User: The target is a KTSC domain-containing protein from Tumebacillus.

Target sequence: MDWMSDLEARLQARELFQISIDGQIYTVDARGAEITFTNAYGRTDTFSTPDHLQTALQSRFESPVIALI

Starting binder: MSIEEEFRELVRRLGEELGEDLARLLEIIFRYEAEERGPEFAARLLVAQLEAAGNDPRKIIKVLKNIYKELVEVHGVRDPEAERLLERFARKYQ

Modelled complex:
């Protein structure tokens, strides 16, 4: 799962970036104390660690077409 | 080469491999995305997603349907040509 390693690297670098999951765009903001994960409709989930976000993504999506932007 | 040039080249190649309906659909979707988010972001999104999908038409269909759904639901887009092209392309590769 190469995209998961790339995602981890950006989260550890505390970046602000976009990720497209099956064509739907999410904004990931890891610059603050918590990581925010905001969908195109403006709904934001918060996670205290990179591991919590990654686990949530694995449980939400089965075999996704993912691109970090 | 710019990301927009990469997008145009990718559209040409996919049109040759998978048909002109796909090429036309990608141009329509690009224009809407470029209006909402700027042409550079639109190209980066589409190139990255299409590369992640590879030349697999089922994955491309999934991605493009969801991109268009977001354009409809979030941005109020309504484009009968894009809808017809999505339906035709999906039917071709079922």

Reply: Every structure and outcome here is a computed prediction, with no laboratory measurement behind it.

User: What does Phe41Leu/Ala52Gly do to the binder?

Reply: It is expected to reduce affinity, so the starting design remains the baseline. In binder helix 3, Phe41 rests against target Gln18, Ile25 and Ile69, whereas leucine only grazes Ile69. Glycine gives up alanine's faint contacts with target Ile66 and Ala67. Either substitution could be responsible.

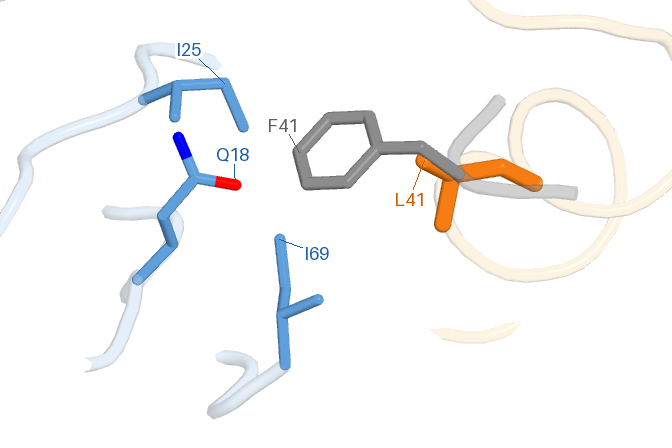
Phe41Leu near target Gln18, Ile25 and Ile69, with the old side chain gray, the new one orange and target residues blue. These views use one predicted model apiece and draw its polar contacts as dashes; the description keeps to bonds found in a majority of the models.

User: And Phe41Tyr/Leu45Glu?

Reply: The calculation disfavors it. Tyrosine hydrogen-bonds to target Gln18 but leaves Ile25. Glutamate keeps leucine's contacts with target Ile25 and Ile69, and a charge against these hydrocarbon side chains may be costly.

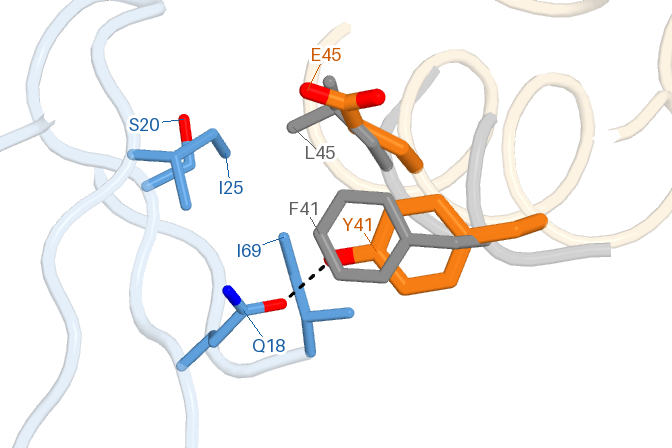
Phe41Tyr/Leu45Glu beside target Gln18, Ile25 and Ile69.

User: What about Arg37Asp/Glu70Ile?

Reply: This variant is predicted to be neutral. Aspartate loses arginine's reach from binder helix 2 to target Ile25. In helix 4, isoleucine trades glutamate's hydrogen bond to the target Ile25 backbone for added packing against Gln24 and Tyr41. The gains and losses may cancel.

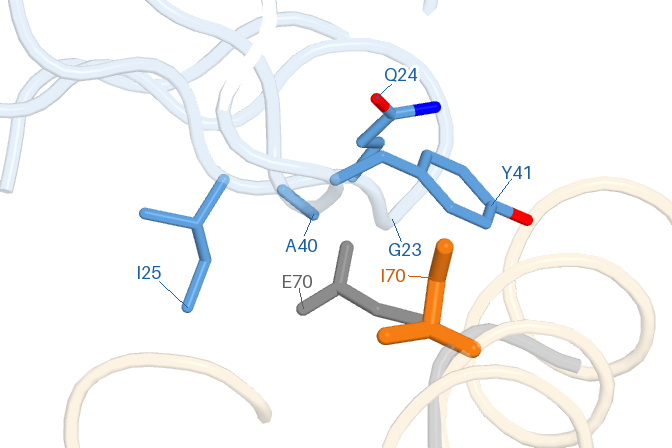
Glu70Ile among target Gln24, Ile25, Ala40 and Tyr41.

User: How does Val63Ile fare?

Reply: It is level with the baseline by the score. Both side chains touch target Asp22 and Val65 from helix 4, so the extra carbon finds no new partner.

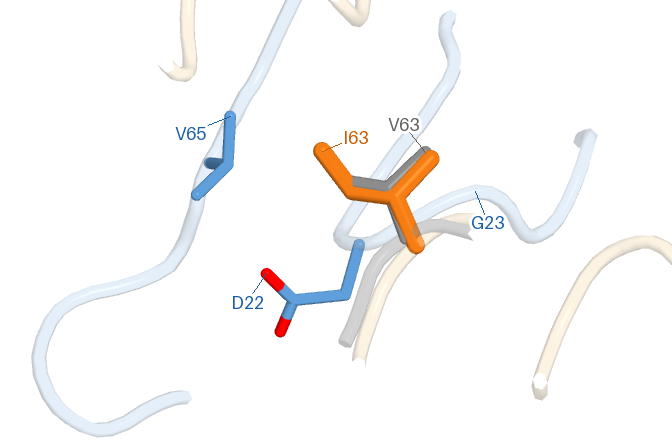
Val63Ile beside target Asp22 and Val65.

User: And Ala53Arg?

Reply: Predicted affinity is about unchanged. Alanine in helix 3 only brushes target Val65, while arginine packs there and forms a salt bridge with target Asp22. Binder Gln49 meanwhile shifts its packing away from target Ser20 and Ala67, perhaps offsetting the gain.

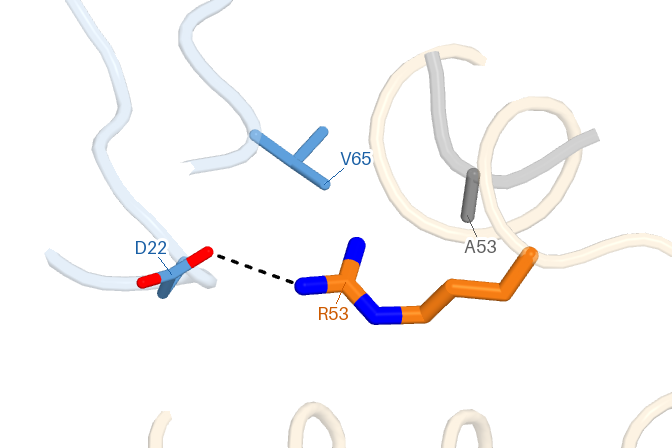
Ala53Arg near target Asp22 and Val65.

User: What about Leu45Ile/Val74Ile?

Reply: This pair is expected to enhance affinity greatly and becomes the baseline. Binder Ile45 keeps leucine's contact with target Ile69 but releases Ile25. Ile74, in helix 4, covers target Ala40 and Tyr41 as valine does.

Elsewhere, binder Lys62 gains a hydrogen bond to the target Ser63 backbone, and binder Val63 and Glu70 settle against target Gly23 and Gln24, respectively. The new shapes may seat helix 4 more snugly, but neither substitution can be credited alone.

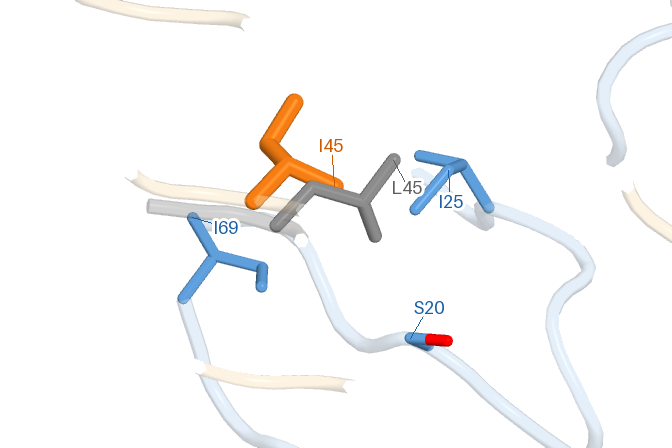
Leu45Ile beside target Ile25 and Ile69.

User: What does Gln49Asn do on that baseline?

Reply: It is predicted to be deleterious. From helix 3, glutamine lies against target Ser20 and hydrogen-bonds to both that serine and the Gly23 backbone. Asparagine retains only the Ser20 bond, plausibly because its amide sits one carbon closer to the helix.

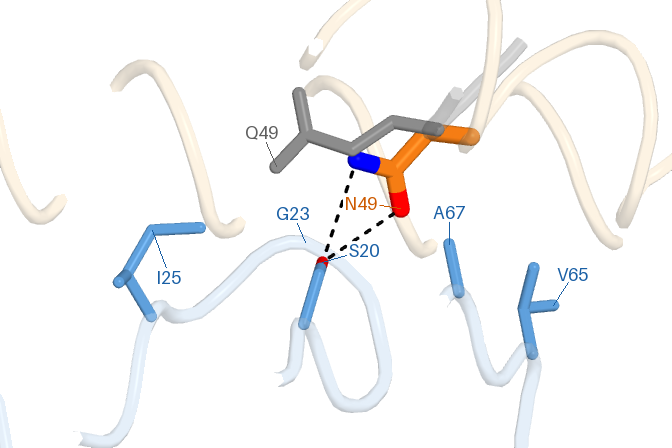
Gln49Asn near target Ser20 and Gly23.

User: And Ala48Val/Gln49Ser?

Reply: It is inferior by the score. Valine turns alanine's glancing contact with target Ala67 into real packing, but serine keeps only glutamine's hydrogen bond to target Ser20. Binder Ile45 also slides from target Ile69 to Ile25, so several changes could contribute.

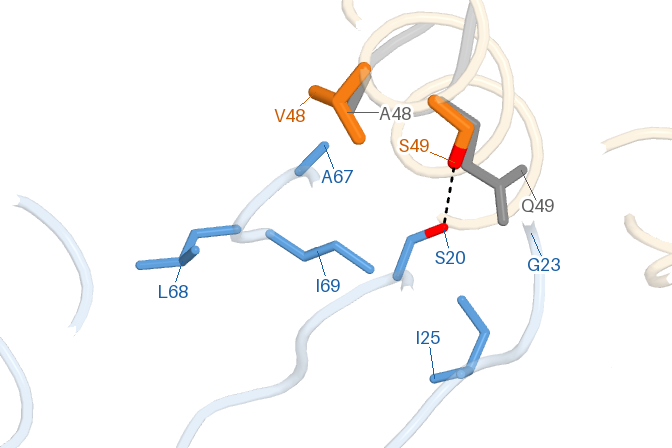
Ala48Val/Gln49Ser near target Ser20, Gly23 and Ala67.

User: How about Ile45Val?

Reply: The calculation has no clear preference, and Ile45 stays. Valine still reaches target Ile69, suggesting that a smaller beta-branched side chain suffices here.

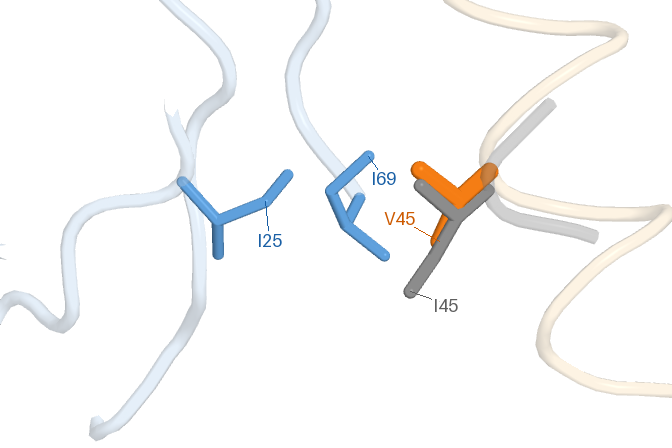
Ile45Val beside target Ile25 and Ile69.

User: What happens with Gln49Leu/Ile67Leu?

Reply: It is expected to reduce affinity sharply. Binder Leu49 touches target Ser20, Gly23 and Ala67, but its side chain cannot make glutamine's hydrogen bonds. Position 67 in helix 4 stays against target Gly23, while binder Lys62 loses its bond to target Ser63. Removing the polar partner of target Ser20 is a plausible cost, though Ile67Leu may share the blame.

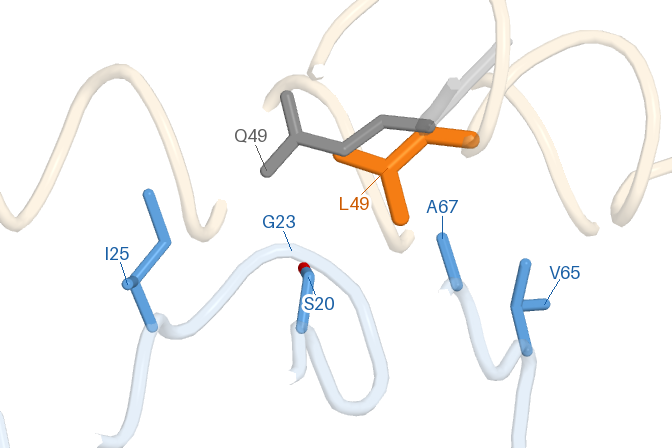
Gln49Leu among target Ser20, Gly23 and Ala67.

User: And Lys62Asn/Glu70Leu?

Reply: The calculation strongly disfavors it. Lysine in helix 4 forms a salt bridge with target Asp22 and a hydrogen bond to the Ser63 backbone, and the short, uncharged asparagine loses both. Leucine keeps glutamate's contact with target Gln24 and adds Ala40 and Tyr41, without rescuing the pair.

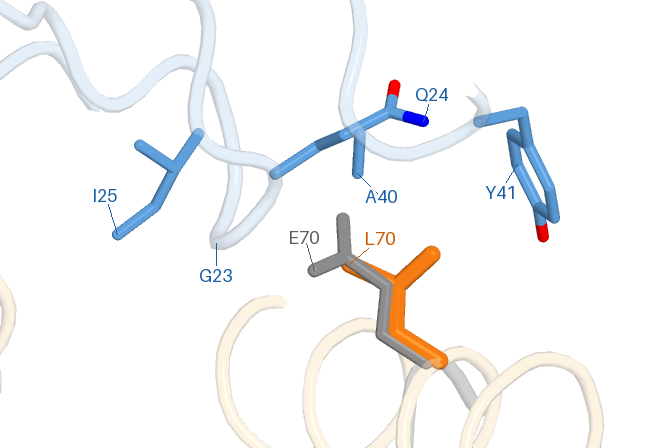
Glu70Leu near target Gln24, Ala40 and Tyr41.

User: What about Lys62Asn/Glu70Asp?

Reply: It is far inferior to the baseline by the score. Aspartate replaces packing against target Gln24 with a hydrogen bond, while asparagine again scarcely reaches target Asp22. A similar result with such different residues at binder position 70 points toward the shared loss of lysine.

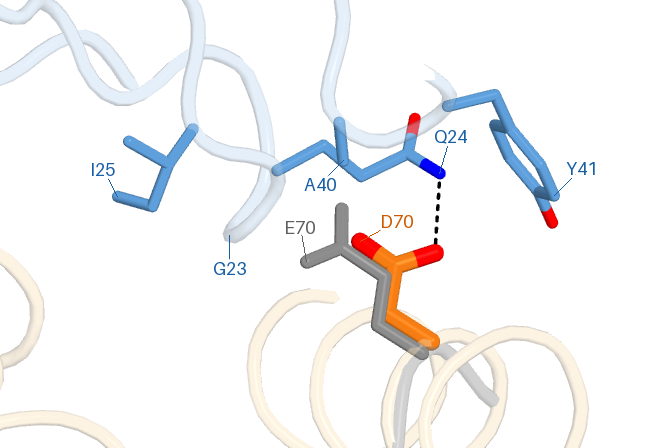
Glu70Asp near target Gln24 and Ile25.

User: How does Gln49Thr/Ile74Leu compare?

Reply: It is predicted to be neutral and is not carried forward. Leucine preserves the contacts with target Ala40 and Tyr41. Threonine keeps only the hydrogen bond to target Ser20, just as asparagine and serine do, so the contacts don't explain why this variant is tolerated.

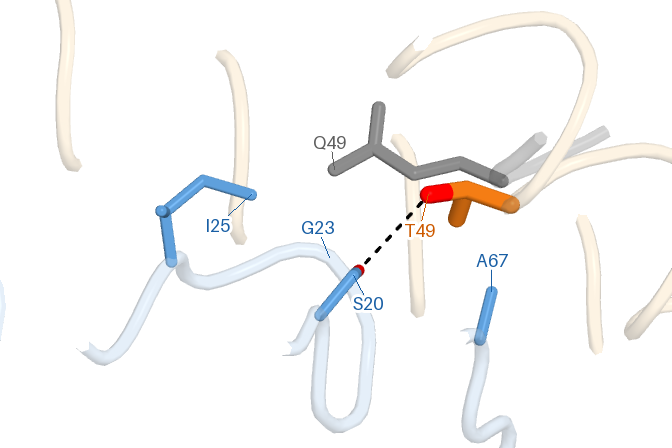
Gln49Thr beside target Ser20 and Gly23.

User: And Phe41Met?

Reply: It is predicted to be beneficial and joins Ile45 and Ile74 in the baseline. Phenylalanine leans on target Gln18 and Ile69, whereas methionine makes no lasting target contact. Binder Asn66 gains packing against target Gly23. A flexible side chain might let the helices settle differently, but the contacts offer no firm explanation.

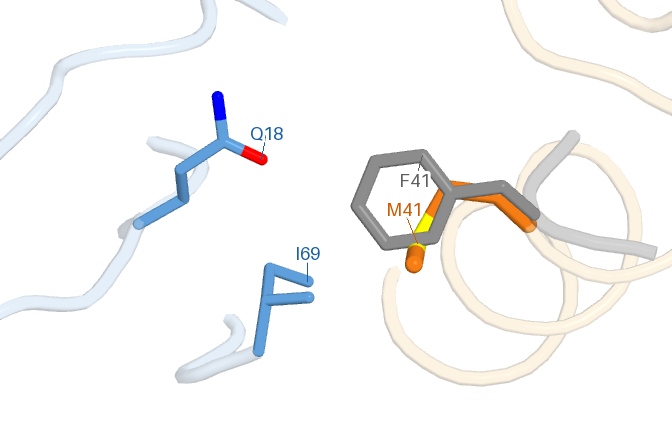
Phe41Met near target Gln18 and Ile69.

User: What does Val63Ile/Glu70Asp do from there?

Reply: It is expected to leave affinity about the same. Isoleucine matches valine's contacts with target Asp22, Gly23 and Val65, and aspartate exchanges packing against target Gln24 for a hydrogen bond. Both preserve the side chain's general character, which may explain the tolerance.

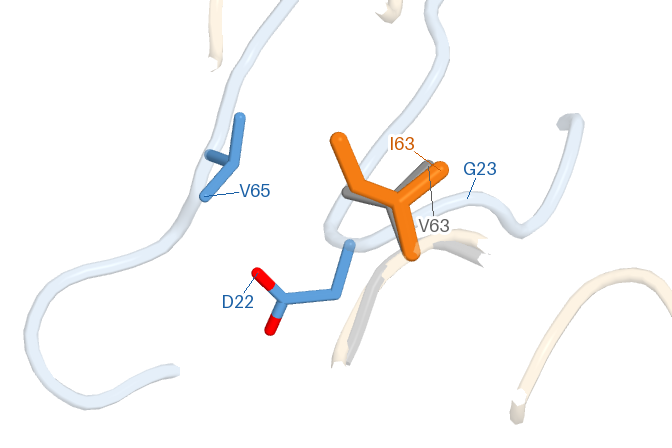
Val63Ile among target Asp22, Gly23 and Val65.

User: And Glu70Asp/Glu73Leu?

Reply: It roughly ties with the baseline by the score. In helix 4, Leu73 still lies against target Tyr41 but loses glutamate's hydrogen bond to it. Binder Asp70 now bonds to both target Gln24 and Tyr41, possibly compensating.

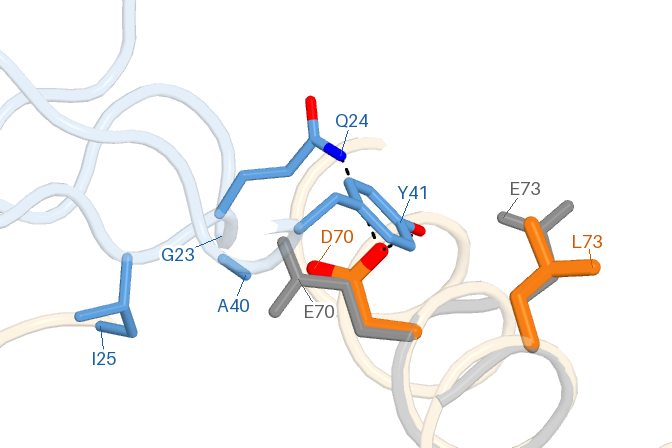
Glu70Asp/Glu73Leu near target Gln24 and Tyr41.

User: What about Glu33Val/Val63Ile?

Reply: It is predicted to be strongly deleterious. Neither glutamate nor valine at position 33, in helix 2, holds a target contact, and isoleucine still meets target Asp22, Gly23 and Val65. Because Val63Ile is tolerated in other variants, suspicion falls on Glu33Val. Valine favors helices less than glutamate and might disturb the binder's shape, though the contacts don't establish this.

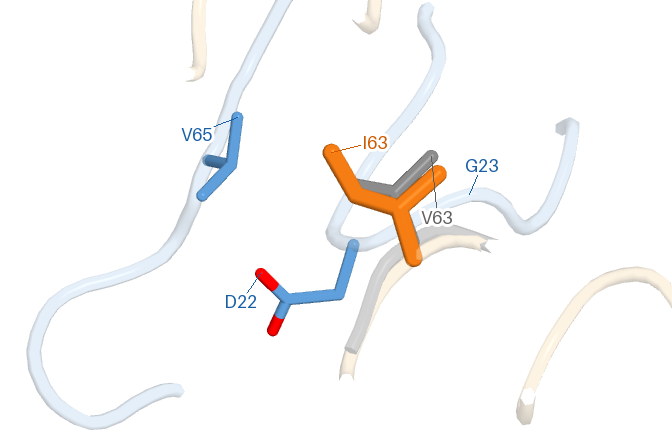
Val63Ile beside target Asp22, Gly23 and Val65.

User: How does Glu70Asp fare alone?

Reply: The calculation is indifferent, so Glu70 stays. A hydrogen bond to target Gln24 appears to be a fair exchange for packing against it. This strengthens the inference that Lys62Asn drives the decline in Lys62Asn/Glu70Asp, although the baselines differ.

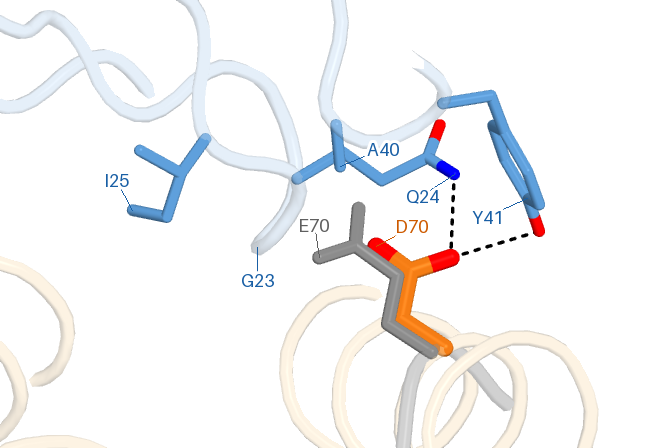
Glu70Asp beside target Gln24 and Tyr41.

User: And Glu33Val/Glu73Leu?

Reply: It is expected to reduce affinity. Binder Val33 again has no stable target partner, and Leu73 keeps its packing against target Tyr41 without the hydrogen bond. Glu33Val is again suspect, but the missing bond may also matter without binder Asp70 to replace it.

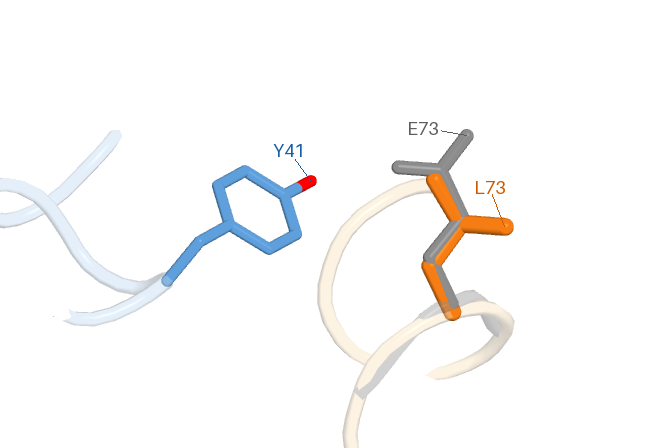
Glu73Leu beside target Tyr41.

User: Which design is best overall?

Reply: Phe41Met/Leu45Ile/Val74Ile is far superior to the start by the score, and its interface is predicted with confidence.

Its sequence is: MSIEEEFRELVRRLGEELGEDLARLLEIIFRYEAEERGPEMAARILVAQLEAAGNDPRKIIKVLKNIYKELVEIHGVRDPEAERLLERFARKYQ

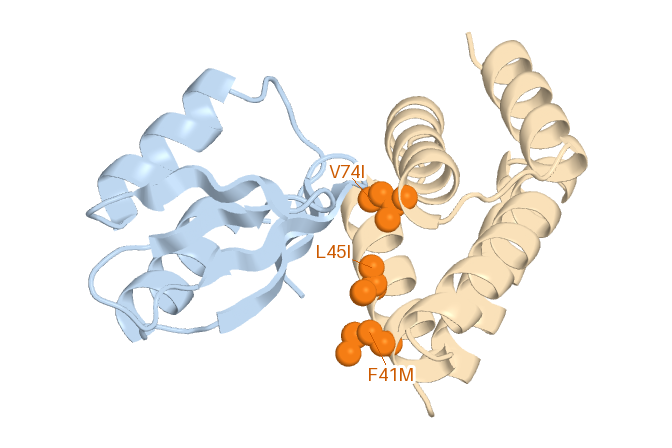
The final complex, with the target pale blue, the binder pale orange and the Phe41Met/Leu45Ile/Val74Ile side chains as orange spheres.

User: What does this target want from a binder?

Reply: The predictions favor hydrophobic side chains at binder position 45, against target Ile69, and at 74, against target Ala40 and Tyr41. Isoleucine suits both, and valine serves about as well at 45. At binder position 41, methionine is preferred to phenylalanine despite making less contact.

The favored polar contacts appear to be a long, positive side chain at binder position 62 for target Asp22 and Ser63, and a hydrogen-bonding one at 49 for target Ser20. Glutamine is the best-supported choice at 49, with threonine tolerated alongside Ile74Leu.

Helix 4 supplies the rest. Binder Lys59, Val63, Asn66 and Ile67 cover target Asp22, Gly23, Gln24 and Val65, binder Glu73 meets target Tyr41, and either acidic residue at binder position 70 suits target Gln24.

The predictions argue against asparagine at binder position 49. From paired substitutions only, they also caution against serine or leucine there, glutamate at 45, losing Lys62, and valine at 33, even though that position makes no steady contact with the target.